# Residue replacements in a nanobody against probable prefoldin subunit 6

The target was probable prefoldin subunit 6 from Neoptera.

Target sequence: MEKEAAAMQKRLQSEVESYQSAQKDFQKLVQQRQILIGQLNENECVMDELNLLKADNKVYKLYGPVLVKDLEESRQNVGKRMEYIKKEVDRTNNNL

Starting nanobody, numbered sequentially along the chain: QVQLVESGGGLVQAGGSLRLSCGASGTTSTPERMGWYRQASGKQRELVASINTYGYTRYADSVKGRFTISRDNAKNTVYLQMNSLKPEDTAVYYCKALVYEGGEWTNYWGQGTQVTVSS

The two are predicted to dock like this:
């Protein structure tokens, strides 16, 4: 009776702890995903502007080849960051 | 290759409404961001609104509260609801999609649809 009640209480406590751990892990993944998606949104908007500048012949005429080179480096850096963030978002889908 | 087709443009009285649609075809992946740019005669193309696959949006200040962007990811289609139209909204409206393919982020553009708002 007392040994069986103690064993049942220990099982219940283990189930509660497992549930609470799973809740904490889920909340962490949701928060991580929201941060990543926000960062992706910001970088997408930057990429859109960089692509418009690349297509605009006036940028080349007004600012010359040095600014055009910096523009391409910026596009590449933003593009690599977007690729990284997208992969990290996909990893959160697999972990959820 | 990605192709964008706009529809829904036309002539409307000031204060009226129009709904633009744009479908993307020729892509194996969902465009990461879709949106609308406009170009009035003699002016540079400017952002009107854009939306990503997660529903995050951006609007030009001049259209906030009047225009609403939405998308259907399964159909690769973006919509622009334009309410309370003003003559200043007269422009060619271009659909745009940002697509990741072959290790590169590329913008694709539609042919444009004319929106004319008369007073």
């Amino acid at each position: 009776m007392e040994k069986e009640a103690a064993a049942m209480q220990k099982r219940l406590q283990s189930e509660v702890e497992s549930y609470q751990s799973a809740q904490k892990d889920f909340q962490k993944l949701v928060q991580q995903r929201q941060i990543l998606i926000g960062q992706l949104n910001e970088n997408e908007c930057v990429m859109d502007e960089l692509n418009l500048l690349k297509a605009d012949n006036k940028v080349y005429k007004l600012y010359g080849p040095v600014l055009v080179k910096d523009l391409e480096e910026s596009r590449q850096n933003v593009g690599k960051r977007m690729e990284y963030i997208k992969k990290e978002v996909d990893r959160t889908n697999n972990n959820l | 290759q990605v192709q964008l087709v706009e529809s829904g443009g036309g002539l409307v009285q000031a204060g009226g409404s129009l709904r633009l649609s744009c479908g993307a075809s020729g892509t194996t992946s969902t465009p990461e961001r879709m949106g609308w740019y406009r170009q009035a005669s003699g002016k540079q193309r400017e952002l009107v609104a854009s939306i990503n696959t997660y529903g995050y949006t951006r609007y030009a200040d001049s259209v906030k509260g009047r225009f609403t962007i939405s998308r259907d990811n399964a159909k690769n289609t973006v919509y622009l609801q334009m309410n309370s139209l003003k003559p200043e909204d007269t422009a060619v409206y271009y659909c745009k999609a940002l697509v990741y393919e072959g290790g590169e982020w590329t913008n694709y553009w539609g042919q444009g649809t004319q929106v004319t708002v008369s007073s």

Every structure and binding outcome below was computed, and none was measured in an experiment.

Trial 1. Predicted affinity following R33K+N107L was lower than that of the starting design. In the starting nanobody, R33 of CDR1 formed a salt bridge with target E44 and a hydrogen bond with target N41, while N107 of CDR3 rested against target N51. The variant could not be placed reliably on the target, so its contacts were unknown and neither replacement could be blamed alone. The starting design remained the current lead.

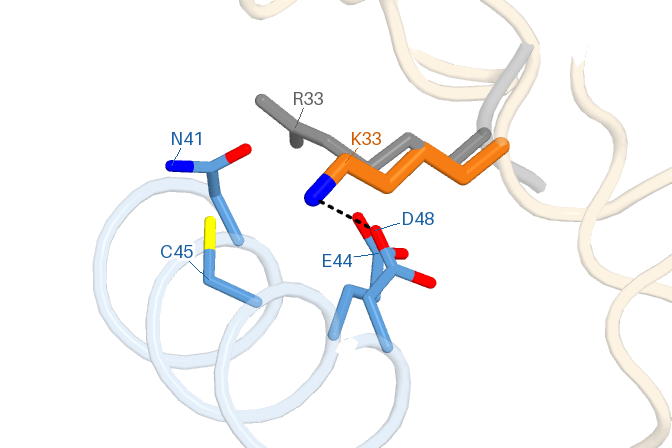
R33K near target N41, E44, C45 and D48, with the old side chain in gray, the new one in orange and target residues in blue. The close-ups each come from a single predicted structure, whose polar contacts are dashed; some don't hold up in repeat predictions, and the text doesn't count them.

Trial 2. After N107D, the binder was predicted to hold the target more tightly than the current lead did. The aspartate kept the contact with target N51 and added a hydrogen bond to it, which plausibly outweighed having the like charge of target D48 nearby. Elsewhere, binder R58 gained a salt bridge with target E49, while binder L98 lost contact with target E44 and binder E104 lost its salt bridge with target R75. N107D was carried forward.

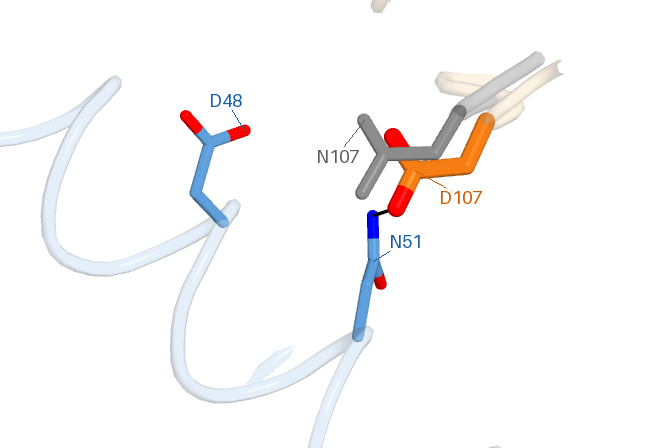
N107D beside target D48 and N51.

Trial 3. The E32R+D107Y variant, built from the current lead, was predicted to be a much weaker binder, and no dependable model of its complex emerged. E32 in CDR1 had formed a salt bridge with target K86, so an arginine there might have been repelled. Tyrosine also put a bulky ring where the small D107 had bonded to target N51. Either change could have been responsible, and both were dropped.

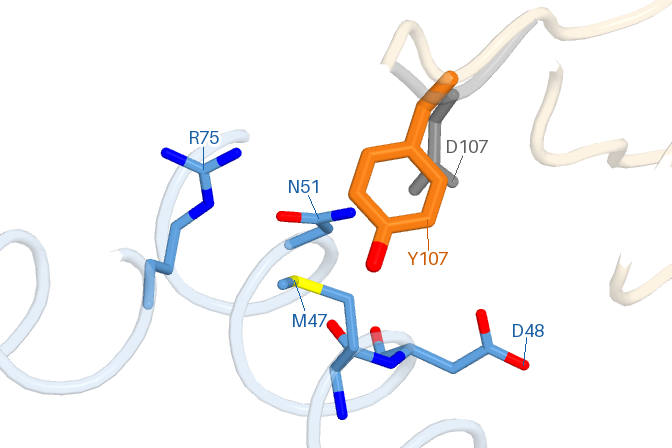
D107Y near target M47, D48, N51 and R75, with the variant laid onto the earlier design's pose.

Trial 4. The computed effect of E104D on binding was favorable. In the current lead, this CDR3 glutamate had no consistent partner, whereas aspartate formed a salt bridge with target R75. The neighboring binder residue W105 also gained a backbone hydrogen bond to target N51 and a contact with target E83. Being one methylene shorter, aspartate may have held the negative charge in a better position. The variant became the current lead.

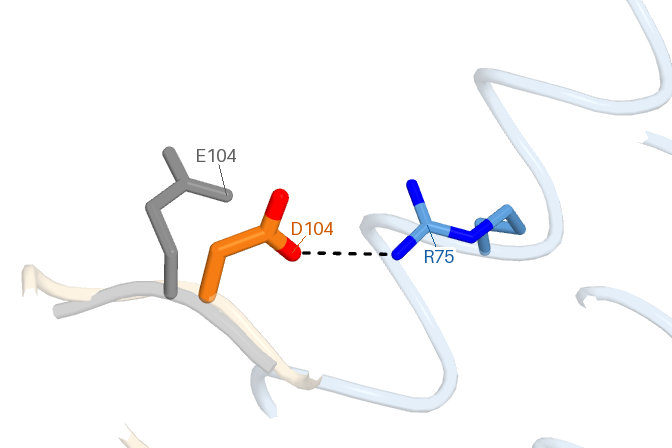
E104D beside target R75.

Trial 5. W105G probably bound far more loosely than the current lead, according to the prediction. The CDR3 tryptophan had lain across target M47, G79, M82, E83 and K86, with hydrogen bonds to N51, R75 and G79. Glycine retained only the backbone bond to R75. Binder Y100 picked up contacts with target G79 and M82 but lost its hydrogen bond to E83. This helical patch appeared to need a large side chain to cover it, and the replacement was rejected.

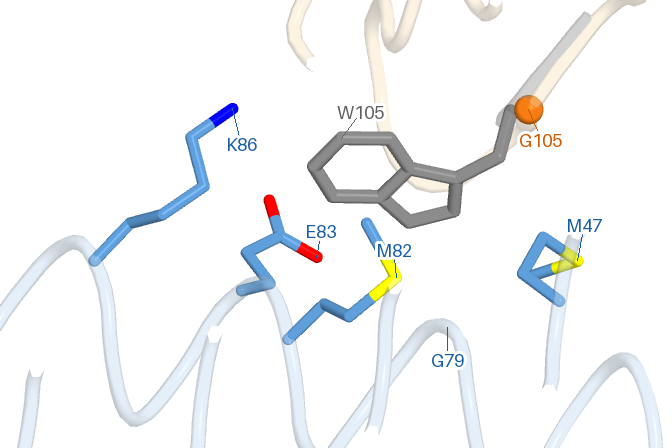
W105G with target M47, G79, M82, E83 and K86.

Trial 6. With E32D+W105Y, the nanobody was predicted to be a better binder than the current lead. D32 kept the salt bridge with target K86, though it no longer packed against that residue. Y105 still covered target M47, G79, M82 and E83, and it formed hydrogen bonds with E83 and K86 while giving up the one to G79. Binder Y100 lost its own bond to target E83, and binder N52 gained packing against target E44. A ring with a polar tip may have suited this partly greasy, partly charged patch, but the two contributions were not separated. Both replacements were carried forward.

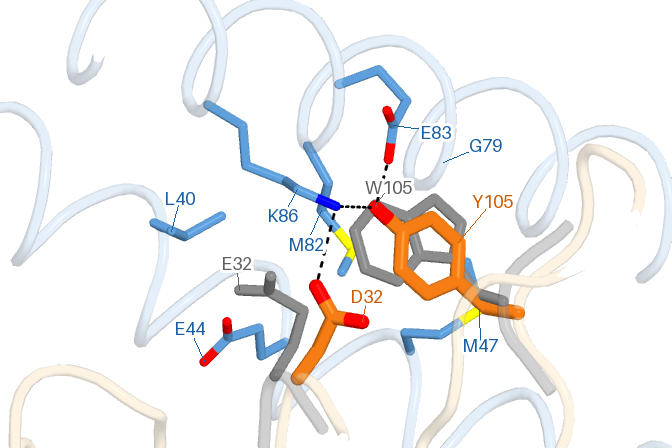
W105Y+E32D with target L40, E44, M47, G79, M82, E83 and K86.

Trial 7. Predicted affinity following R33N was much lower. In the current lead, binder R33 formed salt bridges with both E44 and D48 of the target and a hydrogen bond with N41. The short, neutral asparagine still touched E44 and hydrogen-bonded to D48, but it lost both salt bridges and the bond to N41. Binder Y105 also lost its backbone bond to target N51 and its packing against E83. Arginine was retained.

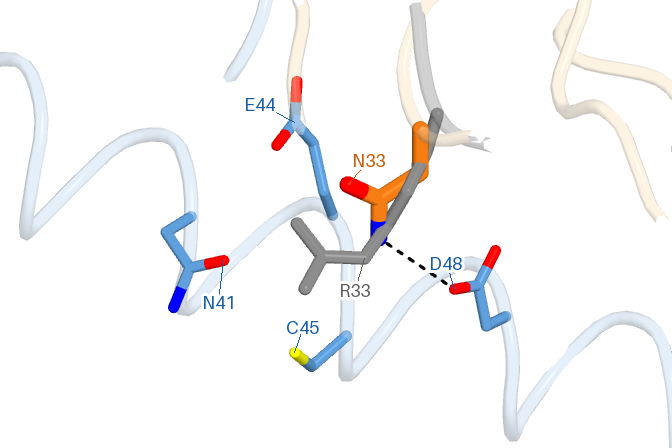
R33N near target N41, E44, C45 and D48.

Trial 8. After D104K, the modelled binder held the target far more loosely than the current lead did. The salt bridge with target R75 disappeared, the lysine found no stable partner, and binder Y105 lost its backbone bond to target N51. Reversing the charge opposite an arginine probably removed an anchor for this stretch of CDR3. D104 was kept.

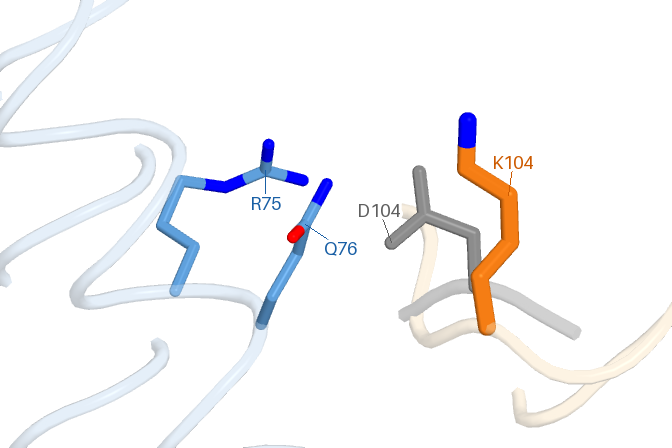
D104K near target R75 and Q76.

Trial 9. The L98R+Y100K variant was predicted to be much weaker than the current lead. In CDR3, L98 had rested against target M47 and Y100 against target E83. Both contacts survived, and more appeared: R98 formed a salt bridge with target D48 and packed against E44, bonding to its backbone, while K100 formed a salt bridge with E83. These gains did not explain the result. One possibility was that R98 added an unfavorable charge where binder R33 and K96 already paired with target D48. The pair was discarded.

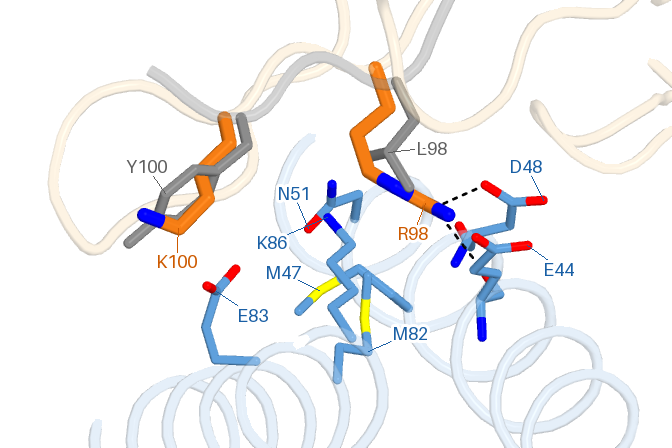
L98R+Y100K with target E44, M47, D48, N51, M82, E83 and K86.

Trial 10. The computed effect of R33L on binding was strongly detrimental, and the prediction did not settle on a trustworthy placement of the nanobody. Leucine has no charge and no side-chain hydrogen-bonding group, so it could not have reproduced the arginine's polar interactions with target N41, E44 and D48. A hydrophobic residue appeared poorly matched to this acidic surface. The current lead was unchanged.

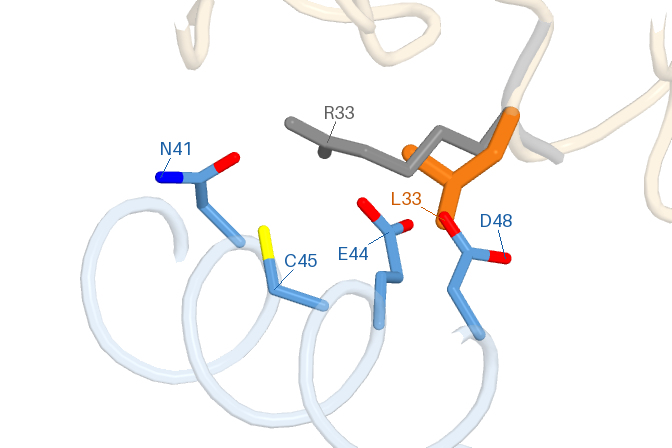
R33L near target N41, E44, C45 and D48, with the variant laid onto the earlier design's pose.

Trial 11. Y100K alone was probably indistinguishable from the current lead in predicted binding. Lysine stayed against target E83 and added a salt bridge to it, while binder Y105 lost its packing against the same residue, so gain and loss may have cancelled. The result pointed to L98R, alone or in combination with K100, as the source of the decline in trial 9. Y100 was retained.

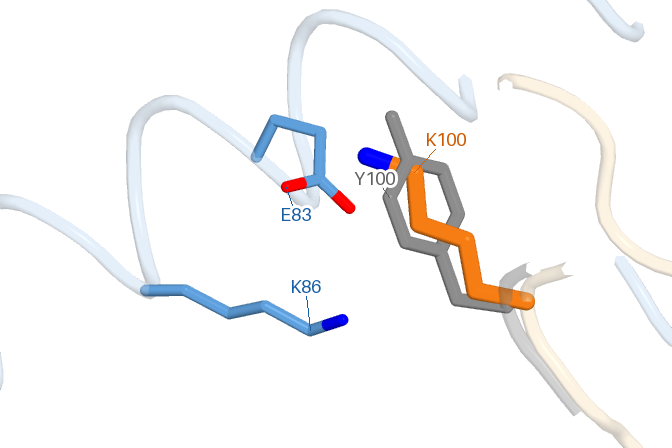
Y100K beside target E83 and K86.

Trial 12. With R33K alone, the nanobody was predicted to be a far poorer binder than the current lead. Lysine kept the salt bridge with target D48 and still touched E44, but lost the salt bridge with E44 and the hydrogen bond to N41. Binder Y37, N52 and Y105 also lost packing against target L52, E44 and E83, respectively. Positive charge was apparently not enough. Arginine's broad guanidinium group can engage several partners at once, which would explain why lysine, asparagine and leucine all fell short. R33 stayed.

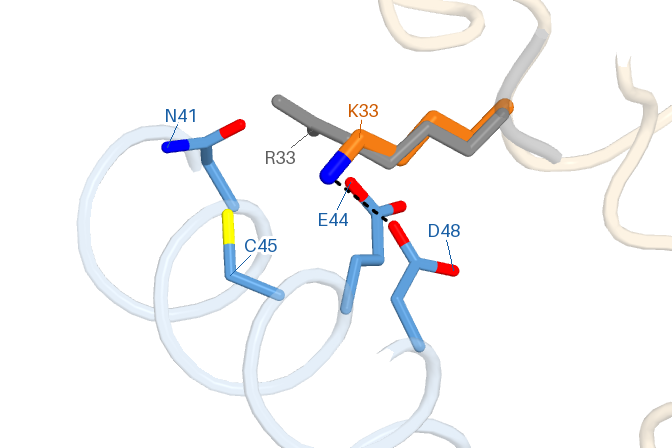
R33K near target N41, E44, C45 and D48.

Trial 13. Predicted affinity following L98Y+Y100V was much lower. Y98 kept the contact with target M47 and reached M82, while V100 touched target G79 as well as E83 and made a backbone hydrogen bond to K86. Other contacts shifted too: binder R58 gained bonds to target C45 and E49, but binder K96 lost its salt bridge with target D48 and binder Y56 lost contact with target G38. The larger ring at 98 may have disturbed the fit, although neither replacement was tested alone. Both were dropped.

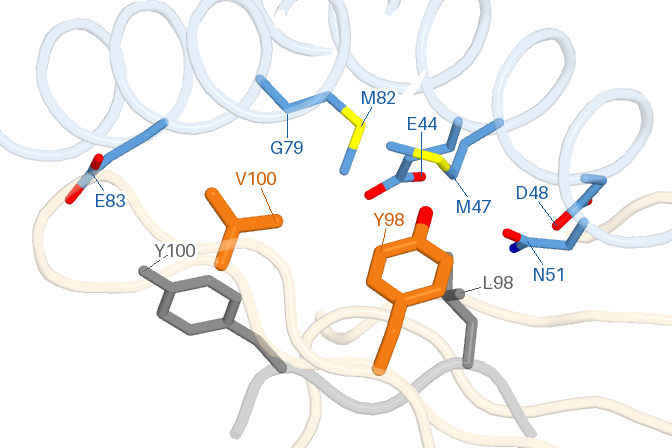
L98Y+Y100V with target E44, M47, D48, N51, G79, M82 and E83.

Trial 14. After Y54F, the binder was predicted to hold the target about as tightly as the current lead did. This CDR2 ring lay against target I37, L40 and V89 with or without its hydroxyl. All three are hydrophobic, suggesting that the ring supplied the useful interaction and the hydroxyl added little. With no gain, Y54 was kept.

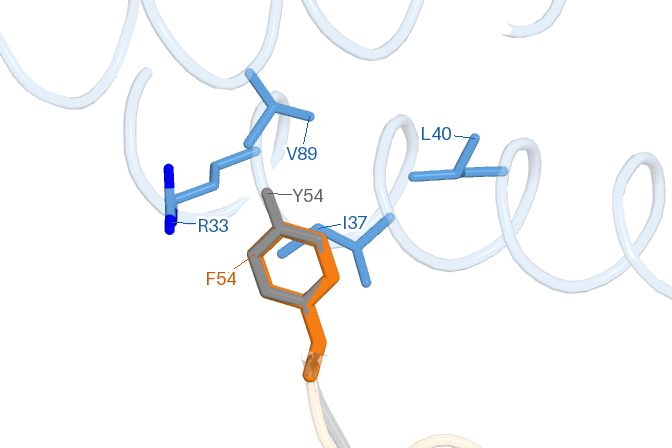
Y54F with target R33, I37, L40 and V89.

Trial 15. The D107W variant was modelled as a much weaker binder than the current lead. Tryptophan touched target M47, N51 and R75 and hydrogen-bonded to D48, but the aspartate's bond to N51 was gone. Binder R33 also lost its salt bridge with target D48, and binder Y105 lost its backbone bond to target N51. The large ring seemed to gain contact at the expense of the surrounding polar network, and it was not adopted.

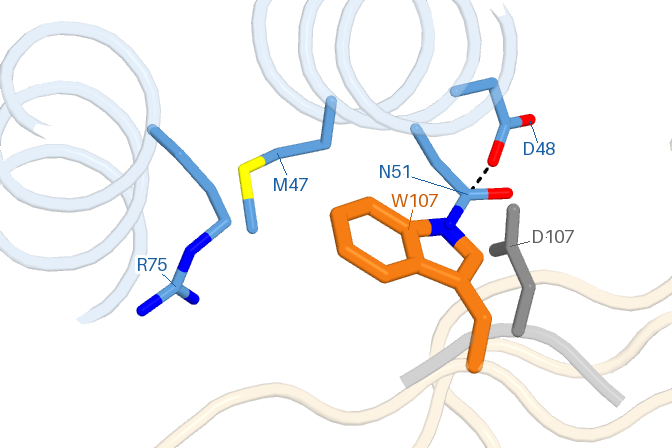
D107W with target M47, D48, N51 and R75.

Trial 16. The predicted effect of D104E+Y105W, which restored two starting residues, was strongly detrimental. E104 had no lasting contact, so the salt bridge with target R75 was lost. W105 lay against target G79, M82 and K86 and bonded to the G79 backbone, but lacked the tyrosine's contact with M47 and its hydrogen bonds to N51, R75, E83 and K86. CDR2 also lost some packing, despite new bonds from binder R58 and Y100. The outcome agreed with trials 4 and 6 without apportioning the loss, and the current lead stood.

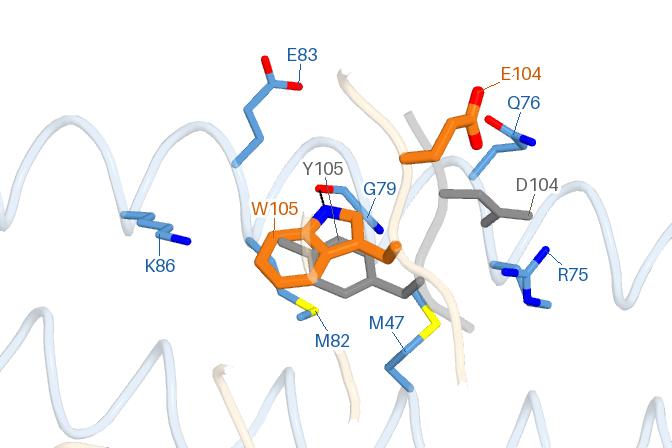
Y105W+D104E with target M47, R75, Q76, G79, M82, E83 and K86.

Trial 17. D32E+Y105M probably bound far more loosely than the current lead, according to the model. E32 kept the salt bridge with target K86. M105 preserved the backbone bonds and the contacts with target M47 and M82, but no longer touched G79 or E83 or bonded to E83 and K86. Binder Y100 regained its bond to target E83. The contacts suggested that losing the ring was the larger problem, although a contribution from D32E could not be excluded. Neither was kept.

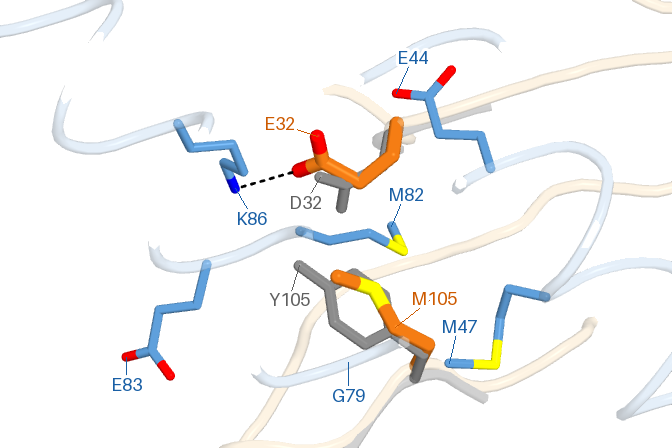
Y105M+D32E with target E44, M47, G79, M82, E83 and K86.

Trial 18. With Y105H, predicted binding was likely on par with the current lead. Histidine covered the same target residues, M47, G79, M82 and E83, and kept the backbone bonds and the hydrogen bond to E83. It lacked the bond to target K86, which therefore seemed dispensable. Binder D32 now lay near the like charge of target E83 instead of E44. A smaller polar ring appeared sufficient but offered no advantage, so Y105 stayed.

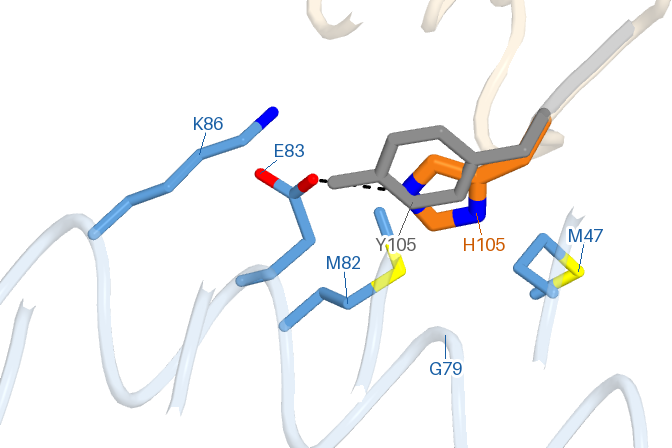
Y105H with target M47, G79, M82, E83 and K86.

Trial 19. Predicted affinity following R58S was lower. The long CDR2 arginine had rested against target C45, whereas serine only grazed target N41. The framework contact between binder Y37 and target L52 was also lost. Side-chain reach at 58 may have helped keep the nanobody seated along the helix, and R58 was retained.

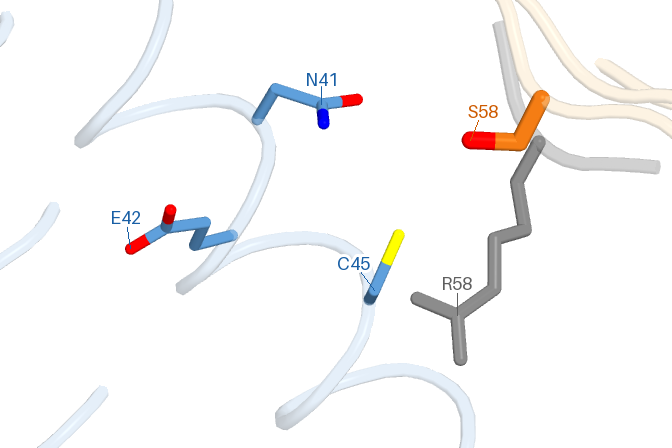
R58S near target N41, E42 and C45.

The best design overall came from trial 6 and carried E32D+E104D+W105Y+N107D. It was predicted to bind far better than the starting nanobody, with moderate confidence in the modelled interface.

Final sequence: QVQLVESGGGLVQAGGSLRLSCGASGTTSTPDRMGWYRQASGKQRELVASINTYGYTRYADSVKGRFTISRDNAKNTVYLQMNSLKPEDTAVYYCKALVYEGGDYTDYWGQGTQVTVSS

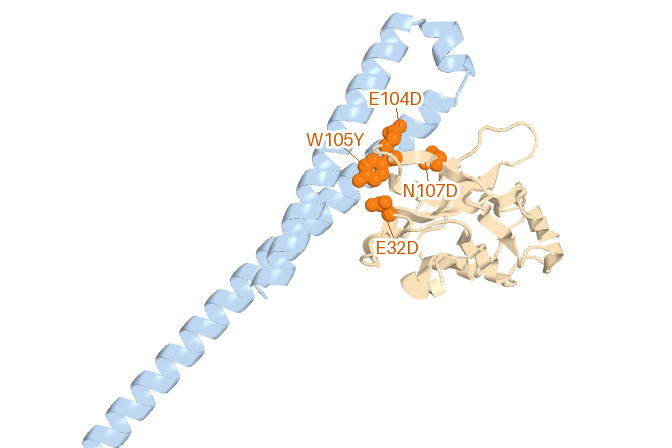
The final complex, with the target in pale blue, the binder in pale orange and side chains that differ from the start as orange spheres.

The predictions favored a binder that matched the charges on the target's helices and covered the hydrophobic patches between them. Target N41, E44 and D48 called for arginine at binder position 33, with K96 also pairing with D48. Target M47, G79, M82 and E83 were best covered by a polar aromatic ring at 105, either tyrosine or histidine. Aspartate was favored at 104, opposite target R75, and at 107, where it bonded to target N51. An acidic residue at 32 paired with target K86, though the preference for aspartate there was never isolated.

Among the supporting binder positions, tyrosine or phenylalanine at 54 suited target I37, L40 and V89, leucine at 98 met target M47, and arginine at 58 reached target C45. Position 100 accepted tyrosine or lysine. Binder N52, Y56, Y37 and W109 also touched the target but were not varied.

The predictions argued against replacing binder R33, even with lysine, and against a positive charge at 104, loss of the ring at 105, a bulky aromatic at 107 or a short side chain at 58. Larger residues at 98 also fared poorly, though only in paired replacements. Added contacts alone did not secure better predicted binding, particularly when they came at the cost of the existing bonds to target D48 and N51.